The target was a KOW domain-containing protein from Muribaculaceae.

Target sequence: MESTVQSLQWYAFRMSVRTPHEAQAIARREGFETYYALRKQLKDASYDTPTDEAFQDKPLLPSVIFVKCTEAFALKMQDSKKMWPYRMPGEKSLCPITQRDIDVFRTAVESGCRNLEVIDENLAMGDKVRVLDGIFKDQEGYIVKIRGDKRFVISIPGVVAIATIYIPKHLLAPIP

Starting binder: GRRKRRLYADVYYKNGEPDPYAELYDPRRKKERVIPLEEAERRARVLSTKKIPLPNGFSMLFAVVEEEE

Predicted structure:
């Protein structure tokens, strides 16, 4: 037997498919884990009494799916024009994502924060910080000034950055 | 005078423990502010709530509250 075992790494893909269900199905048929980021959104701004039907899951990154797969699979998806993997800035190499980075990002999205905002990765990042208390205790991220407000930002380098909740300064510790 | 206004409040939980701050949204002014949870509980009267369970020990409390202007 001469098969080569490739490691599994997370990759982000831009999708050409019309629904994330199709992209997930393609990857899952090969046995690969997928992640499609959803946030909670109020369906109707006029709700006076919230019910189970008041909220819906809304895509945070509608055209992006994460797949834990081999490099060969990622290139196959590109060659068959199904999904396009993110690349290292300025190079042709794919941009693998560490398990730690995907877990941090996923934790932030799954926290239920409704005011999550995808931001331009080229914005000037402020201090790197660790959260000392609250729902993000022990998470690391950045403080970024966005439209005059300082926001706690979690980033997957080369792929995406999101602004999360307000965290007051006394609950933050700077880190190098 | 003493007018009352209706706000949306979000309190995020991890493992049953609330974040120390609440997010209050005023849909009329389209403004959000963040205050300590204890202060929000003192200042606002809860009209209704919905708690949304989430994975990994997270949950979110969404409330419609009333505050004097």

All structures and binding effects described here were computed, not measured.

## Candidate 1: L54K

The binder's Leu54 rested against target Lys40. Replacing it with lysine had a strongly negative predicted effect. No reliable binding pose emerged, perhaps because a positive charge now faced another where leucine had offered a nonpolar surface.

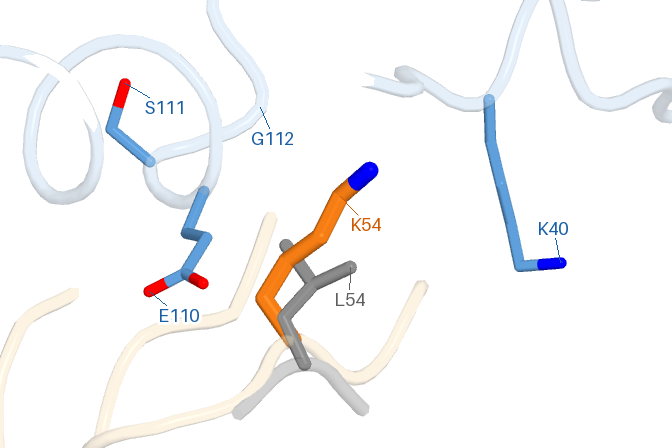
L54K near target Lys40 and Glu110, with the old side chain gray, the new one orange and target residues blue. Dashes in these pictures mark polar contacts in a single prediction; only those that persist from model to model count as bonds in the text.

## Candidate 2: Y12F/E32Q/L54I

Binder Tyr12 touched target Gly112, Cys113 and Ile135 and hydrogen-bonded to the Arg114 backbone. Binder Glu32 hydrogen-bonded to target Asn115, and binder Leu54 met target Lys40. The replacements were predicted to destabilize the complex severely. The pose became uncertain; losing the tyrosine hydroxyl may have mattered, but no replacement was isolated.

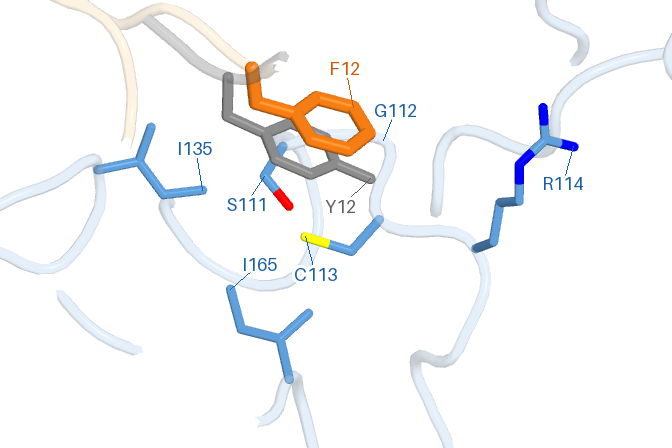
Y12F with target Gly112, Cys113, Arg114 and Ile135.

## Candidate 3: E32D/T49S

Binder Glu32 bonded to target Asn115, while binder Thr49 grazed target Pro50. The predicted effect was neutral, and neither replacement was kept. The shorter Asp32 hardly reached its partner and Ser49 had no lasting contact, suggesting that the original contacts contributed little.

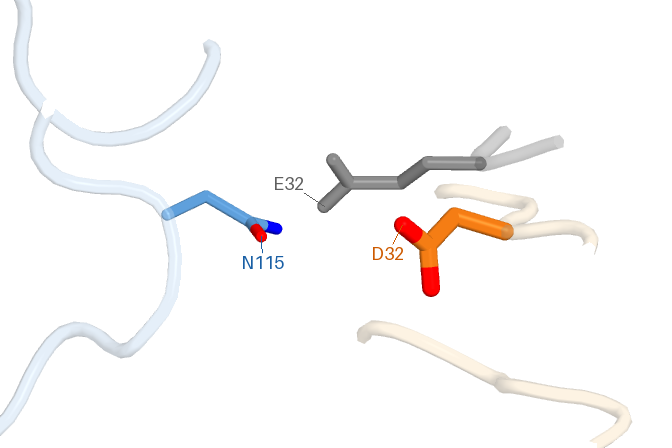
E32D beside target Asn115.

## Candidate 4: E32D/T49S/N56R

The same pair was joined by a replacement of the binder's loop residue Asn56, which hydrogen-bonded to target Glu110. This combination was predicted to stabilize the complex and became the best design so far. Arg56 formed a salt bridge with Glu110 on the target helix, despite the like charge of target Arg106 nearby. Since the pair alone had been neutral, the arginine probably supplied the gain.

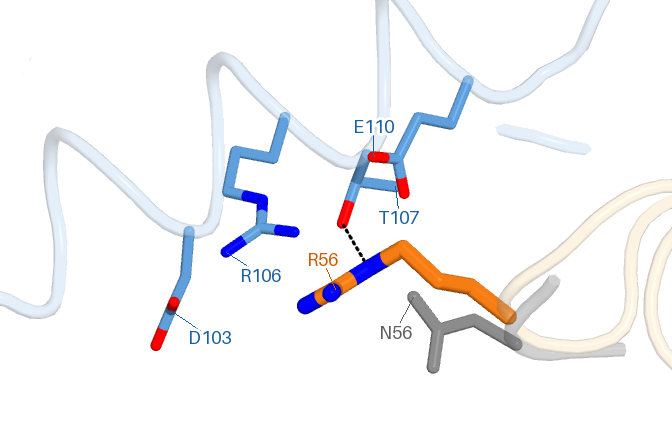
N56R with target Arg106 and Glu110.

## Candidate 5: K50Q/F58Y

Binder Lys50 lay against target Pro50 and Thr51, and binder Phe58 against target Thr107, Ser111 and Ile135. The predicted effect was sharply negative, leaving no dependable pose. The added hydroxyl might have crowded the ring's site, though this candidate alone could not separate the replacements.

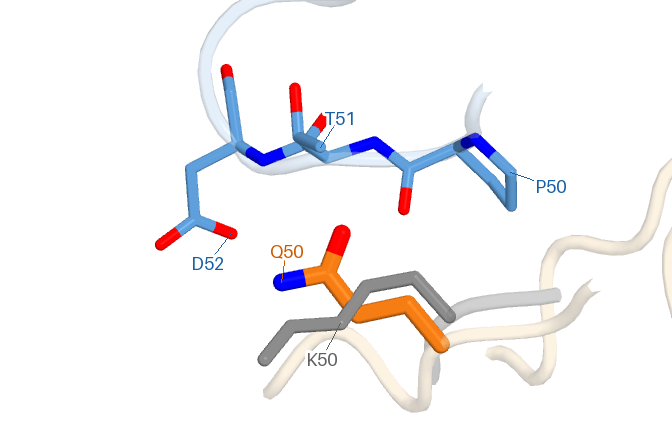
K50Q beside target Pro50, Thr51 and Asp52.

## Candidate 6: D10F/P20L

Binder Asp10 formed a salt bridge with target Arg114, and binder Pro20 touched target Gly134. Together the replacements had a positive predicted effect, and both were carried forward. Phe10 packed against target Leu42, Phe55 and Arg114, while Leu20 reached target Asp133 and Leu171. Binder Glu23 now paired with the arginine. Broader nonpolar contact, with that charge still satisfied, plausibly explained the joint gain.

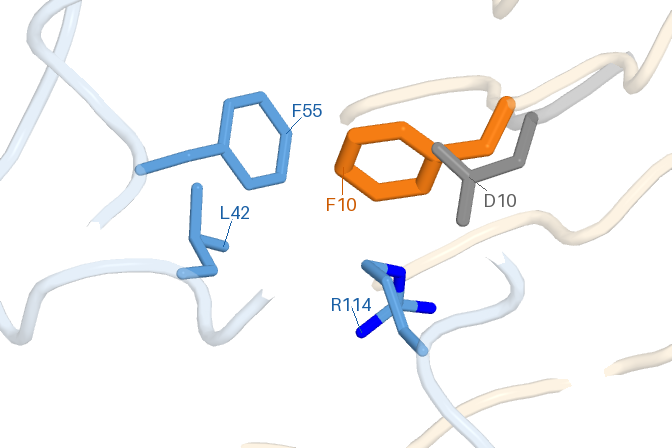
D10F with target Leu42, Phe55 and Arg114.

## Candidate 7: I52Y

Binder Ile52 contacted target Asp52 and Phe55. Tyrosine was predicted to stabilize the complex, giving a new best design so far. It retained the Phe55 contact and hydrogen-bonded to the backbone of target Thr51. A ring with a polar tip seemed well suited to this meeting of an aromatic side chain and accessible backbone.

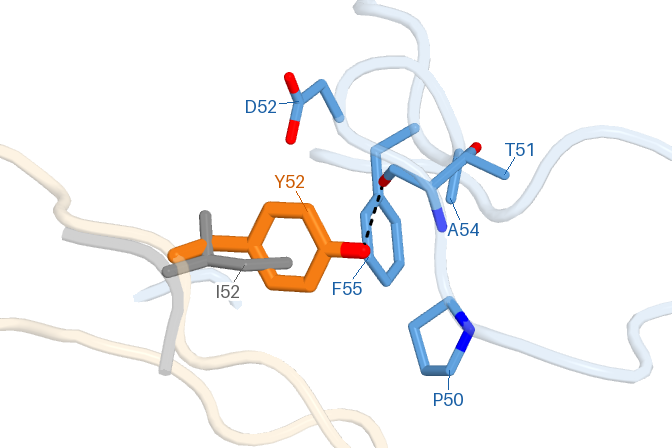
I52Y with target Thr51, Asp52 and Phe55.

## Candidate 8: F62Y

Binder Phe62 nestled among target Leu42, Tyr47, Pro50, Ala54 and Phe55. Adding a hydroxyl was predicted to destabilize the complex greatly. Tyr62 hydrogen-bonded to the backbone of target Ser46 but lost touch with Tyr47 and Ala54. The new bond apparently could not repay the disturbed packing in this nonpolar pocket.

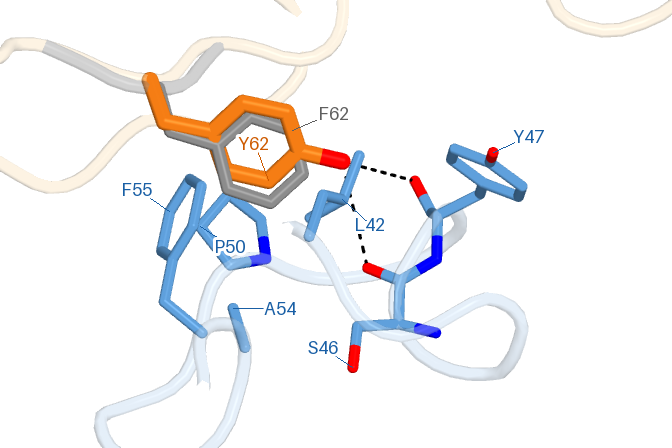
F62Y among target Leu42, Ser46, Tyr47, Pro50, Ala54 and Phe55.

## Candidate 9: R56K/F58T

Binder Arg56 paired with target Glu110, and binder Phe58 covered target Thr107, Ser111, Ile135 and Phe136. The predicted effect was large and negative. Lys56 only brushed Glu110, Thr58 scarcely met Ser111, and binder Asp19 lost its hold on target Ile135. Either the missing salt bridge or the missing ring could have been responsible.

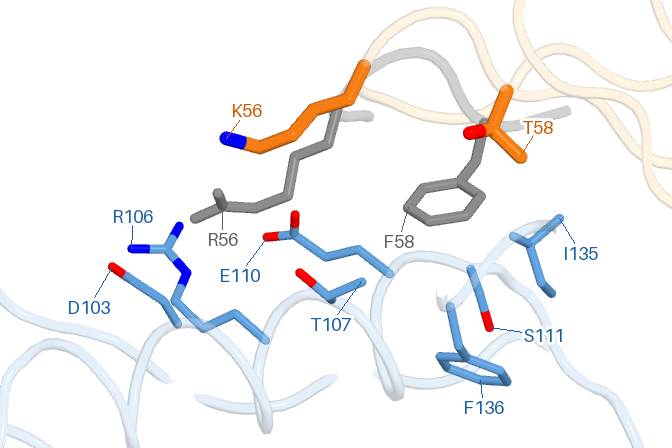
R56K/F58T with target Thr107, Glu110, Ser111, Ile135 and Phe136.

## Candidate 10: Y8T

Binder Tyr8 packed against target Leu42 and Tyr47, also hydrogen-bonding to the latter's backbone. With threonine, the predicted effect was negative. Only the Tyr47 packing survived, probably because the side chain was too short, and binder Arg6 lost its salt bridge to target Asp48.

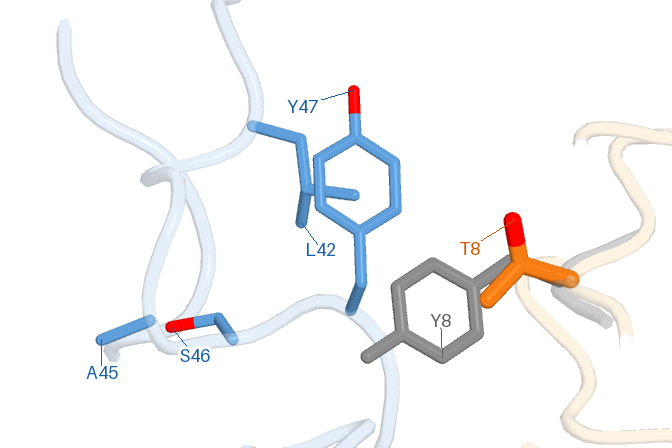
Y8T with target Leu42 and Tyr47.

## Candidate 11: D32L/M60N/V64I

By now binder Asp32 formed a salt bridge with target Arg114. Binder Met60 touched target Phe55, and binder Val64 met target Tyr47, Asp48 and Pro50. These replacements were predicted to destabilize the complex heavily. No convincing pose remained to distinguish among a lost charge, a polar group beside Phe55 and possible crowding by isoleucine.

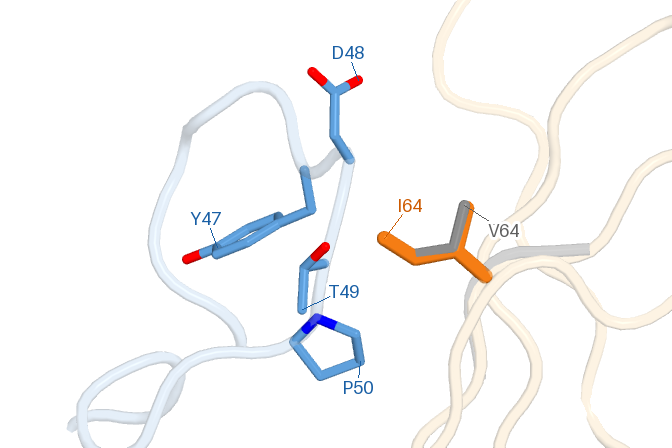
V64I laid onto the earlier design's pose, with target Tyr47, Asp48 and Pro50.

## Candidate 12: R6I/F10N/F58N

Binder Arg6 paired with target Asp48. Binder Phe10 touched target Phe55 and Arg114, while binder Phe58 spanned target Thr107, Ser111, Ile135 and Phe136. A strongly negative effect was predicted, without a trustworthy pose. Removing a charged partner along with both rings probably sacrificed too much of the interface.

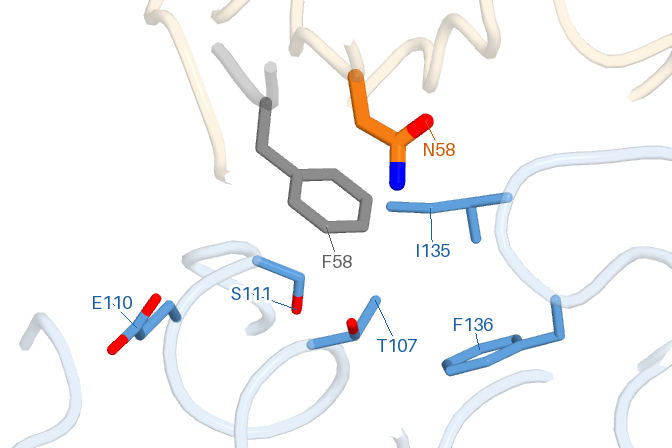
F58N with target Thr107, Ser111, Ile135 and Phe136.

## Candidate 13: D32E

This replacement lengthened binder Asp32, a partner of target Arg114. Predicted stability was essentially unchanged, so aspartate stayed. Glu32 kept the salt bridge and added a hydrogen bond to target Asn115, suggesting that either acid served equally well.

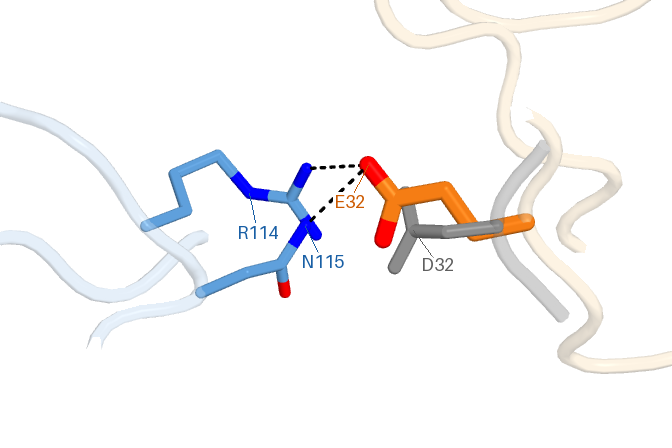
D32E with target Arg114 and Asn115.

## Candidate 14: D19F/F62R

Binder Asp19 touched target Ile135 and hydrogen-bonded to its backbone; binder Phe62 filled the pocket around target Leu42 and Phe55. The predicted effect was severely negative. No pose could be assigned with confidence. Burying arginine among nonpolar groups was a plausible cause, as was losing the backbone bond.

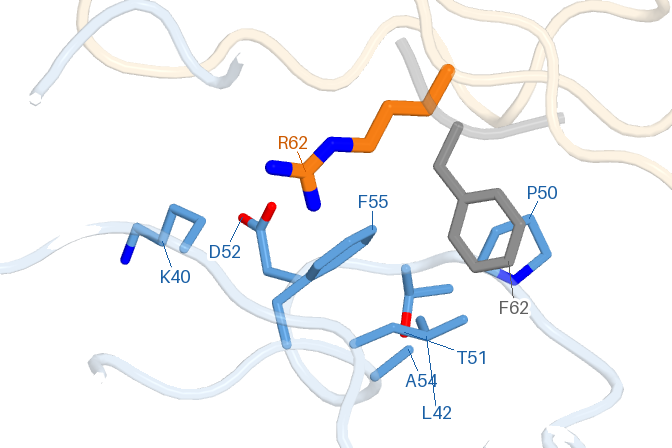
F62R with target Leu42, Pro50, Ala54 and Phe55.

## Candidate 15: D32S/Y52I/F58N

Binder Asp32 paired with target Arg114, binder Tyr52 engaged target Thr51 and Phe55, and binder Phe58 lay between target Thr107 and Ile135. The candidate was predicted to destabilize the complex. Ser32 bonded to target Asn115, Ile52 touched only target Asp52, and Asn58 made no stable contact. Binder Tyr12 also lost its backbone bond to target Arg114. Undoing the earlier gain at position 52 probably contributed, but the causes were entangled.

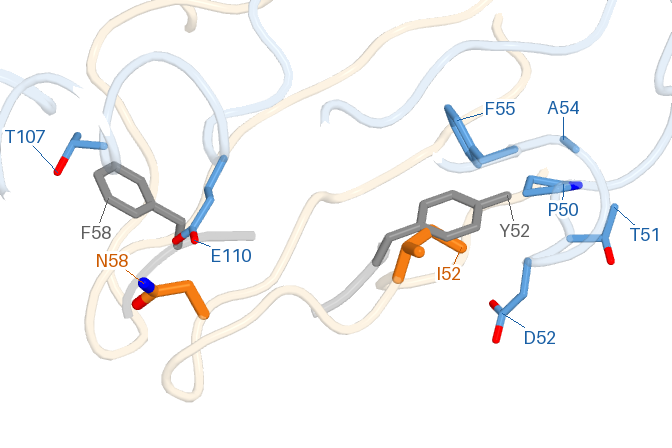
Y52I/F58N with target Thr51, Asp52, Phe55 and Thr107.

## Candidate 16: K50Q

Binder Lys50 lay along target Pro50, Thr51 and Asp52, forming a salt bridge with the last. Glutamine had a neutral predicted effect and was not adopted. It still touched Pro50 and hydrogen-bonded to Asp52, so the charge appeared dispensable. This pointed to F58Y as the problem in candidate 5, although the surrounding design had since changed.

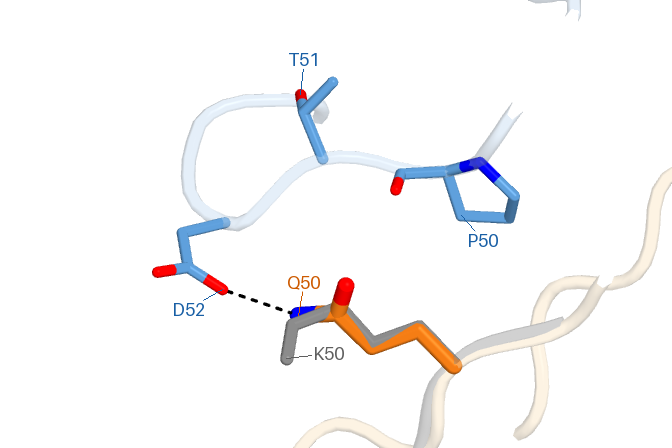
K50Q with target Pro50, Thr51 and Asp52.

## Candidate 17: S49V

Binder Ser49 made only glancing contact with target Pro50. Valine was predicted neither to stabilize nor to destabilize the complex, and serine remained. The contact stayed marginal, which likely explained the tolerance.

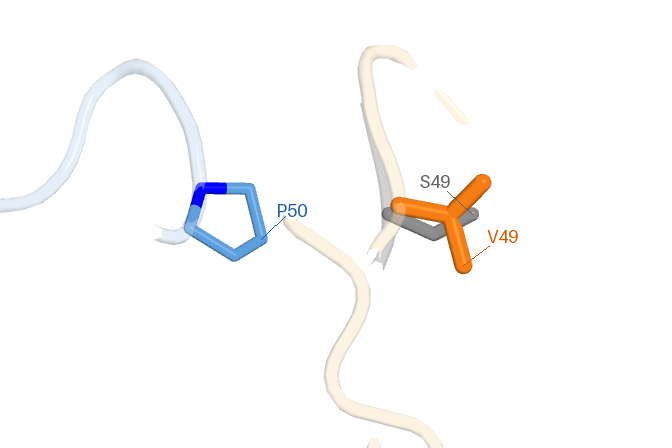
S49V beside target Pro50.

## The resulting design

Candidate 7 was the best overall. It carried D10F/P20L/E32D/T49S/I52Y/N56R, had a confidently modelled interface, and was predicted to form a far more stable complex than the starting binder.

Final binder: GRRKRRLYAFVYYKNGEPDLYAELYDPRRKKDRVIPLEEAERRARVLSSKKYPLPRGFSMLFAVVEEEE

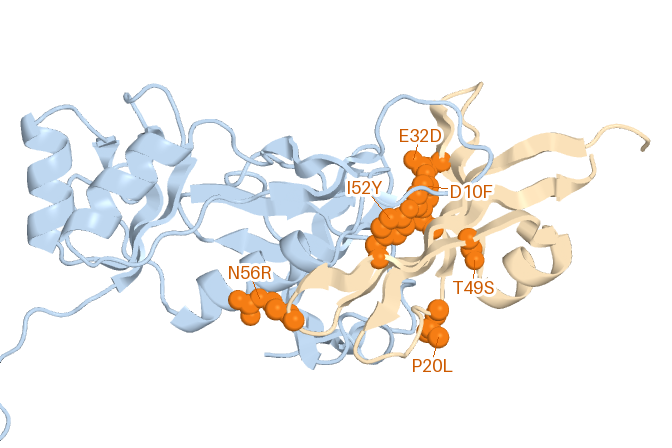
The final complex, with the target pale blue, the binder pale orange and side chains that differ from the start as orange spheres.

## What the target wants

The predictions favored aromatic packing around target Leu42, Tyr47, Pro50 and Phe55. Binder position 62 needed phenylalanine rather than tyrosine, whereas positions 8 and 52 benefited from tyrosines that also reached the target backbone. Elsewhere, the predictions favored binder Arg56 opposite target Glu110 and binder Leu54 against target Lys40, with Phe10 and Leu20 supported as a pair.

Binder Phe58 and Tyr12, both touching target Ile135, also looked worth keeping, although neither was changed alone. Binder position 32 accepted either acid near target Arg114, position 50 tolerated glutamine, and position 49 accepted each small side chain tried.

The predictions argued against placing lysine beside target Lys40, putting polar groups in the pocket of binder Phe62, or shrinking the interface's aromatic side chains. An extra hydrogen bond was favored when nonpolar packing was retained, but did not make up for disrupting it.